Mutating a minibinder against a DUF1330 domain-containing protein

The starting design is a 63-residue minibinder that lays its strands against helices and loops of its target, a DUF1330 domain-containing protein from a Porticoccaceae bacterium. All structures and binding outcomes here come from computation, and none has been measured.

Target sequence: MAIPRRPFKQNKKVLFTLLSVLFFCQPSCAENTGHMEIQNRMMPSSEQLSNLDKLSEAEPFFVLNLIKYSDRAEYADGRETDLTGREAYALYGRDQLNHLREIGAEVVISGWLNGLIIGNIEPQHWESFAVIKFPNKSAFQSFFADPDWIRRNEHRVAGLNGQLLFSTKITGVKELFRLSSALAVEK

Starting binder: MITEAQEDDDDPDYFRVTAKISDGTEFVRRVKKEDANEIAPKVFFFNLELPNGRIAPAAARLR

Predicted structure:
């Protein structure tokens, strides 16, 4: 019975090739999931609720909001519309500044994301950002508890292709460089 | 969309959600509590099946 001449090197090559193909075949599914249908991009997941629960009841905090609009408004109820995604999102945003002011919140800065200069993000281009200050967790939650928000949320959903919402702390330049100063001193 | 949630009379693991969409259609759904996320006290996010069969993210206040 003849034994195959050289199985080990071929087995290593075949194994690496099979593993590479399996990982790259899986990116096709992950790419589809990450490109158009990011899980919970329109509402928090159960795991993301733990980050909401950690918001301060006493201290102000900031959120960073990143938006990717749909090209056309797509209402789940099937209504016909000529609105773009951004225009539908603007219907959702009507009176939002007054609501934010009433709960003690403030849009600190907002703008457009004009172009990615460094990096690679999939799905592609995120279009707008805002940094919003909330005085505490209760204020943040009351924003979503507003019946008008609940009713207008259909416009938000119709206008979104993706949303990221981060809780954050804005620390200033001095805090950012404390570590650099420490490391510049040898050991 | 106008929504309202309440405890389901028959099953404590469900909300009963009443909804009205823009054309005036009203409908009722049962939403599993484990599939709903409480973003604020008594305010839940969940996926809701519309009369046209599509699934949409929705929110409701529990009364």
């Amino acid at each position: 019975m003849a034994i195959p001449r050289r199985p080990f090197k071929q087995n290593k090559k075949v194994l690496f090739t099979l593993l590479s193909v399996l990982f790259f075949c899986q990116p096709s599914c992950a790419e589809n999931t990450g490109h158009m249908e990011i899980q919970n991009r329109m509402m928090p997941s159960s795991e993301q609720l733990s980050n909401l629960d950690k918001l301060s009841e006493a201290e102000p905090f900031f959120v960073l909001n990143l938006i990717k609009y749909s090209d056309r408004a797509e209402y789940a109820d099937g209504r016909e519309t000529d609105l773009t995604g951004r225009e539908a999102y603007a219907l959702y945003g009507r009176d939002q500044l007054n609501h934010l002011r009433e709960i003690g919140a403030e849009v600190v800065i907002s703008g457009w994301l004009n172009g990615l200069i460094i990096g690679n993000i999939e799905p592609q281009h995120w279009e707008s950002f805002a940094v919003i200050k909330f005085p505490n967790k209760s204020a943040f939650q009351s924003f979503f508890a507003d019946p008008d928000w609940i009713r207008r949320n259909e416009h938000r959903v119709a206008g979104l292709n993706g949303q990221l919402l981060f809780s954050t702390k804005i620390t200033g330049v001095k805090e950012l460089f404390r570590l650099s100063s420490a490391l510049a001193v040898e050991k | 969309m106008i929504t309202e949630a309440q405890e389901d009379d028959d099953d404590p693991d469900y909300f009963r959600v009443t909804a009205k969409i823009s054309d005036g259609t009203e409908f009722v759904r049962r939403v599993k509590k484990e599939d709903a996320n409480e973003i604020a006290p008594k305010v839940f996010f969940f996926n809701l099946e519309l009369p046209n069969g599509r699934i949409a993210p929705a929110a409701a206040r529990l009364r």

The binder's Ile39 and Phe45 meet a hydrophobic surface formed by target Met43, Pro44, Leu52, Phe144 and Trp149. Its N-terminus lies against target Arg151, while its Ser22, Leu50 and Asn52 face the target loop from Ala76 to Arg79. Every mutation is in the binder, and each mutant is compared with the reference, the best design so far.

In complex with the target, Leu50Met is predicted to enhance affinity. Both side chains, on strand 5, rest against target Ala76 and Asp77, but binder Phe45 now also reaches target Phe144. Flexible methionine may let the strand settle more closely. This mutant becomes the reference.

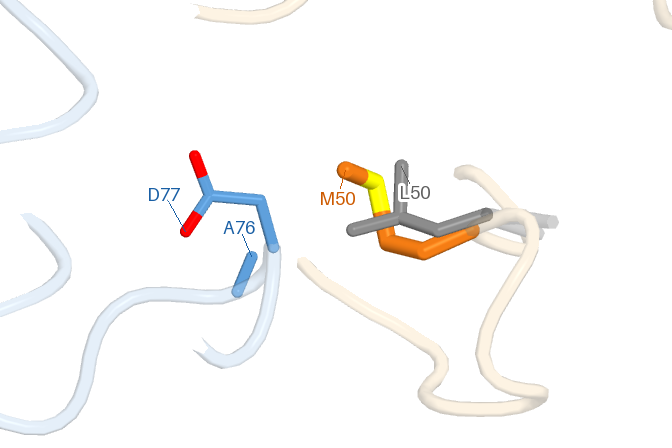
Leu50Met beside target Ala76 and Asp77, with the old side chain gray, the new one orange and target residues blue. Only one of the repeated predictions is pictured each time, with dashes for its possible hydrogen bonds; the text counts only contacts that most of the models share.

Together, Met1Phe and Ile39Trp lower predicted affinity. On strand 4, tryptophan keeps the isoleucine's contacts and adds target Phe140 and Leu165, but binder Phe45 leaves target Phe144, and position 1 loses its backbone hydrogen bond to target Arg151. More contact need not mean a better fit, and the pair is dropped.

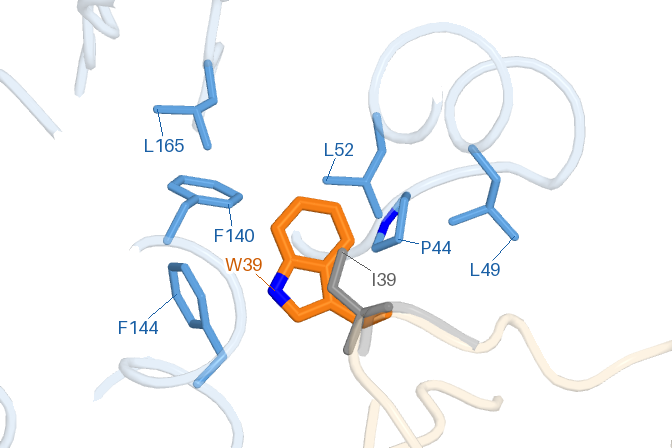
Ile39Trp among target Pro44, Leu52, Phe140, Phe144 and Leu165.

With Glu38Asp and Pro57Glu, modelled recognition is far poorer than in the reference, which stands. No reliable pose emerges. Binder Glu38 only grazed target Leu49, whereas Pro57, on strand 6, lay against target Met42 and Val157, plausibly a poor place for a charge.

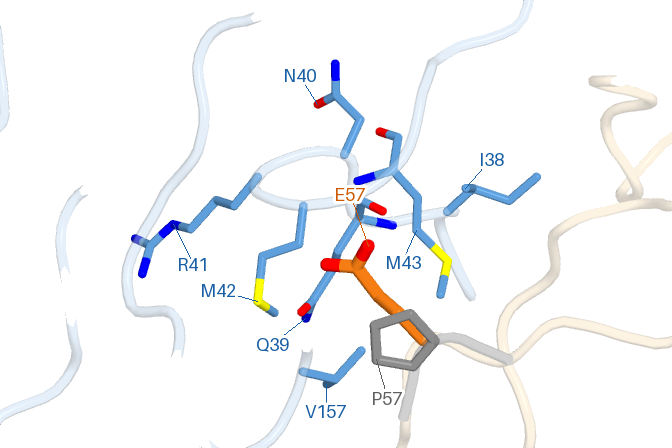
Pro57Glu near target Met42, Met43 and Val157.

If the binder takes on Ser22Asp and Asn52Glu, its engagement will likely be greatly impaired. Both loop residues donated hydrogen bonds, Ser22 to target Asp77 and Asn52 to the backbone of target Ala76 and Asp77. Carboxylates cannot do this: Asp22 keeps a backbone bond but sits near a like charge, and Glu52 makes no lasting contact. Neither is kept.

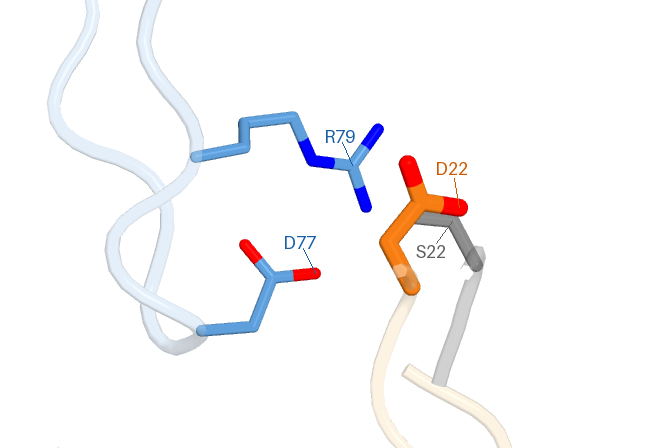
Ser22Asp beside target Asp77 and Arg79.

If Ile2Asp and Asn37Gln are introduced, the predicted verdict is improvement. On strand 1, aspartate adds a salt bridge to target Arg151, which isoleucine merely touched. On strand 4, the longer glutamine still meets target Leu49 and trades a hydrogen bond to the Pro44 backbone for one to Ser46. Either may help, and both enter the reference.

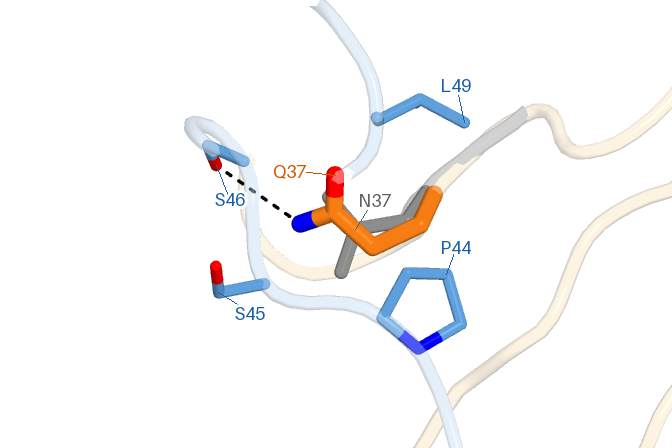
Asn37Gln beside target Pro44, Ser45, Ser46 and Leu49.

The Ile21Leu mutant probably binds about equally well. Both isomers touch target Asp77 from strand 2, and binder Ser22 loses its hydrogen bond to that residue at little apparent cost. The reference is unchanged.

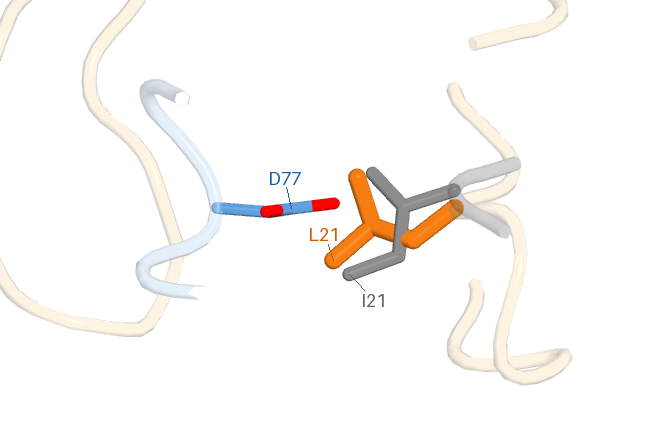
Ile21Leu beside target Asp77.

Val43Met with Met50Leu is predicted to reduce affinity sharply. On strand 5, the new methionine extends past target Ala145 to Ile150, while binder Ala59 loses Ile150 and Gln37 loses target Ser46. Crowding may be responsible, but the mutant also undoes the earlier gain at position 50. It is discarded.

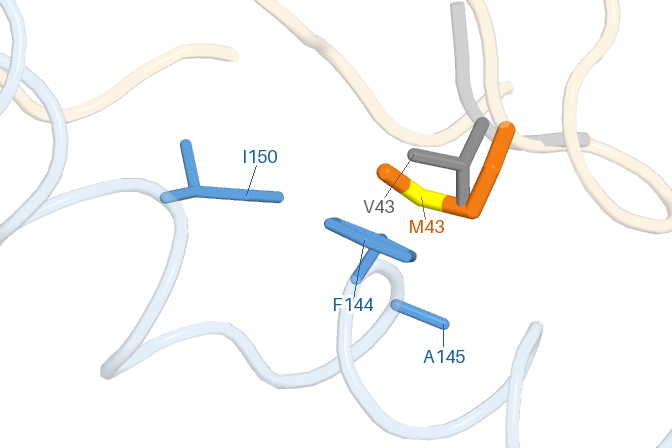
Val43Met near target Phe144, Ala145 and Ile150.

Ala56Asp and Ala59Gln lower predicted affinity drastically, leaving no dependable pose. These strand 6 alanines touched target Ala76 and Ile150, respectively. Larger polar groups may be costly to bury there, and both alanines stay.

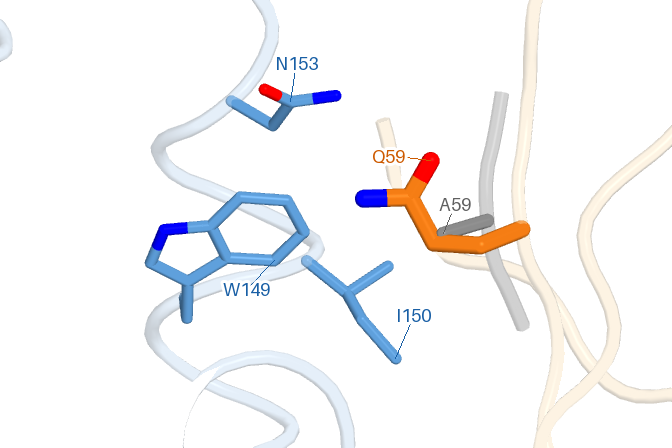
Ala59Gln near target Trp149, Ile150 and Asn153.

In the mutant carrying Glu38Asn and Ile39Gln, computed recognition is far poorer. Position 38 remains marginal, but glutamine gives up the isoleucine's contacts with target Pro44 and Leu52 and its backbone bond to Gln141. An amide seems ill suited to this hydrophobic patch, and the pair is rejected.

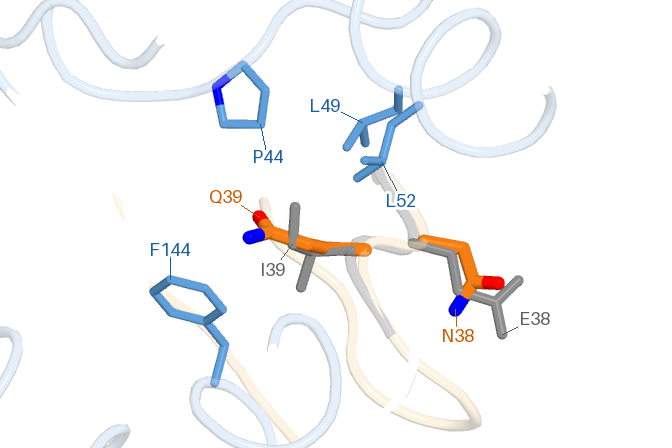
Ile39Gln and Glu38Asn near target Pro44, Leu49, Leu52 and Phe144.

With Pro57Val, engagement will likely be enhanced. Valine keeps target Met42 and Val157, adds Met43, and forms a backbone hydrogen bond to Asn153. Unlike proline it has a backbone NH, and unlike glutamate it is nonpolar, which may explain the gain. It joins the reference.

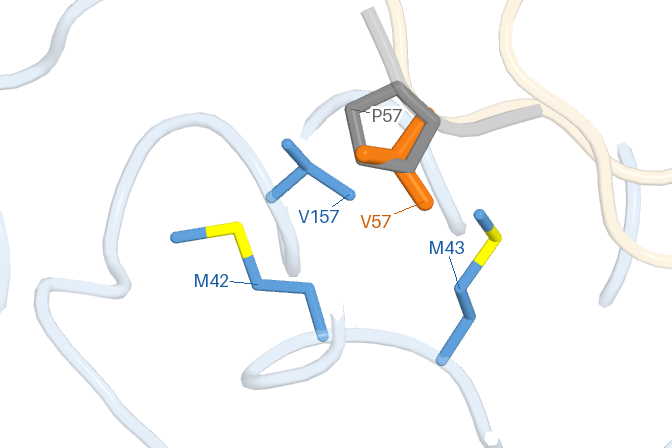
Pro57Val beside target Met42, Met43 and Val157.

For Thr3Val with Gln37Val, the predicted verdict is impairment. Position 3 loses its faint contact with target Ile150. Val37 lies against target Pro44, Ser45 and Leu49 but cannot keep the hydrogen bond to Ser46. The cause is unresolved, and the reference stands.

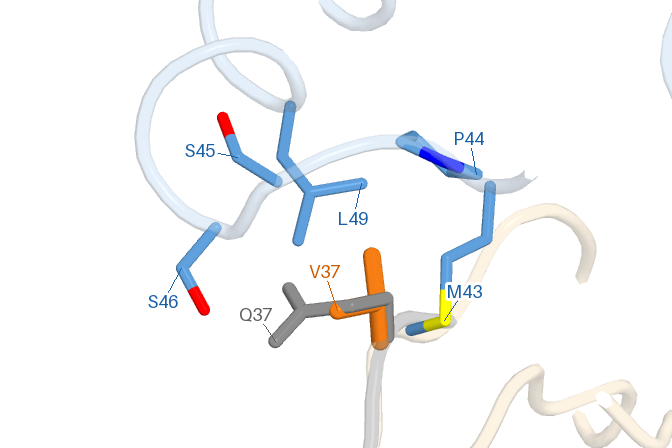
Gln37Val near target Pro44, Ser45, Ser46 and Leu49.

The mutant combining Ser22Asp and Ala59Tyr probably binds far worse, and it yields no credible pose. Aspartate replaces a hydrogen-bond partner of target Arg79 close to acidic Asp77, and tyrosine may be too bulky beside target Ile150. Neither is retained.

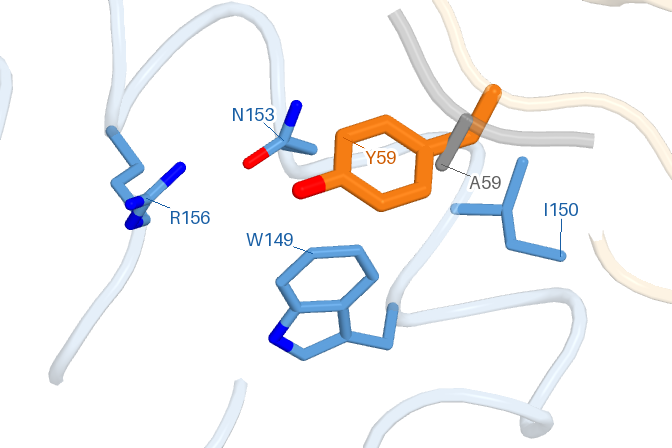
Ala59Tyr near target Trp149, Ile150, Asn153 and Arg156.

Ala58Met is predicted to reduce affinity. The alanine only brushed target Asn153, and methionine adds just a glancing contact with Ala76. Meanwhile binder Val57 and Met1 lose backbone bonds to target Asn153 and Arg151, suggesting that the extra bulk shifts strand 6. Alanine stays.

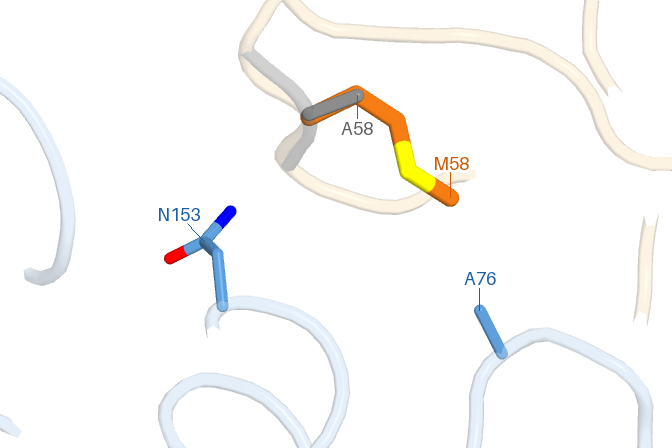
Ala58Met near target Ala76 and Asn153.

Asn47His and Ala56Tyr raise predicted affinity. On strand 5, histidine firms up a marginal contact with target Met43. Where alanine scarcely reached target Ala76, tyrosine spans Ala76, Asn153, Glu154 and Val157, and it hydrogen bonds to Asn153 and the Glu154 backbone. These gains seem to outweigh lost contacts at binder positions 57 and 59. The mutations are not tested separately, and both enter the reference.

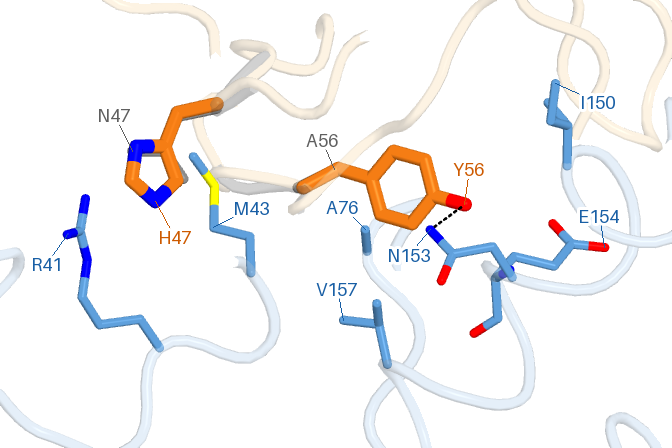
Ala56Tyr and Asn47His among target Met43, Ala76, Asn153, Glu154 and Val157.

With Ile21Thr, modelled recognition about equals that of the reference, which is retained. The smaller threonine has no persistent contact with target Asp77, so the isoleucine's contact there appears to contribute little.

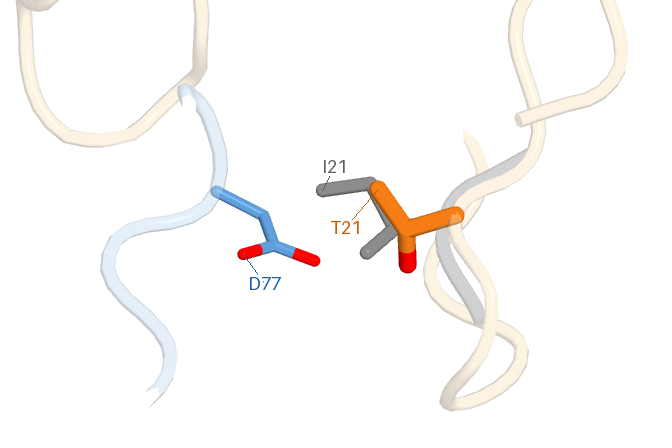
Ile21Thr near target Asp77.

If the binder takes on Ala40Leu and Arg54Glu, engagement will likely be severely impaired. No trustworthy pose is found. On strand 4, Ala40 touched target Gln141, where leucine may not fit. On strand 6, Arg54 donated a hydrogen bond to the backbone of target Tyr75, which a glutamate side chain cannot do. Both mutations are dropped.

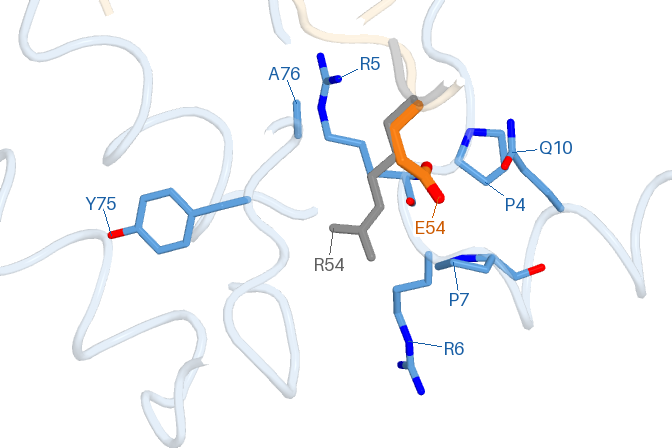
Arg54Glu near target Tyr75 and Ala76.

For Gln37Val alone, the predicted verdict is little change, and glutamine stays. Valine keeps target Met43, Pro44 and Leu49 while losing the hydrogen bond to Ser46, so that bond seems dispensable. The earlier loss may therefore have come from Thr3Val, although the reference has changed since then.

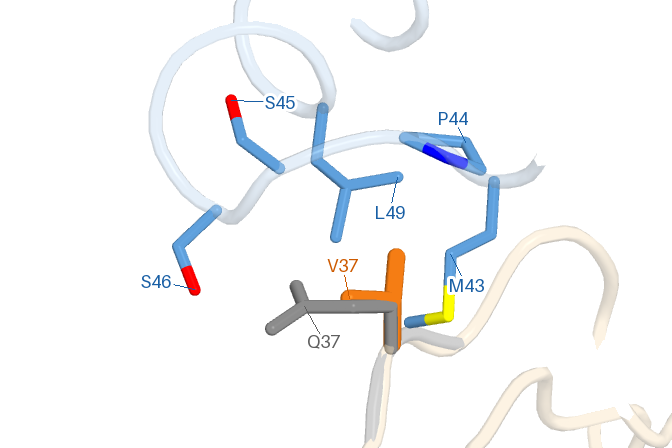
Gln37Val beside target Met43, Pro44, Ser46 and Leu49.

The best design carries Ile2Asp, Asn37Gln, Asn47His, Leu50Met, Ala56Tyr and Pro57Val. It is predicted to bind far better than the starting design, with a confidently modelled interface.

Final binder: MDTEAQEDDDDPDYFRVTAKISDGTEFVRRVKKEDAQEIAPKVFFFHLEMPNGRIYVAAARLR

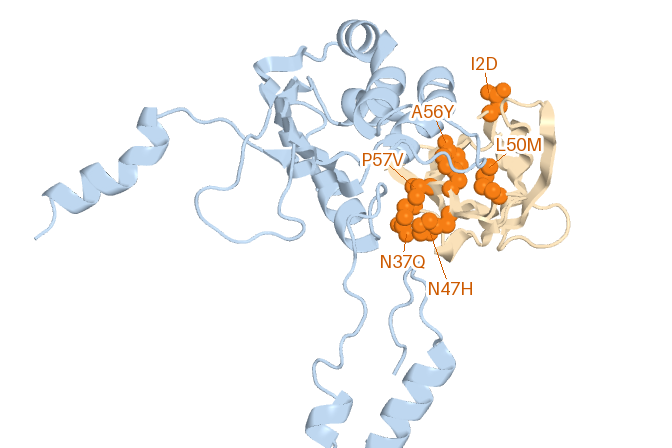
The final complex, with the target pale blue, the binder pale orange and side chains that differ from the start as orange spheres.

Against this target, the predictions favor a hydrophobic center, with binder Ile39 and Phe45 on the surface around target Pro44 and Phe144, and Val57 against target Met42 and Met43. Methionine is preferred to leucine at binder position 50. Paired mutants also support Tyr56 reaching target Asn153 and Glu154, His47 on target Met43, and an acid at position 2 opposite target Arg151. Binder positions 21 and 37 tolerate the substitutions tried.

The predictions disfavor added bulk at binder position 58. Less certainly, since the evidence comes from pairs, they favor keeping positions 40, 43 and 59 small, avoiding glutamine or tryptophan at 39, and keeping acids out of 56 and 57. Along the target loop from Tyr75 to Arg79, they favor hydrogen-bond donors over acids at binder positions 22, 52 and 54.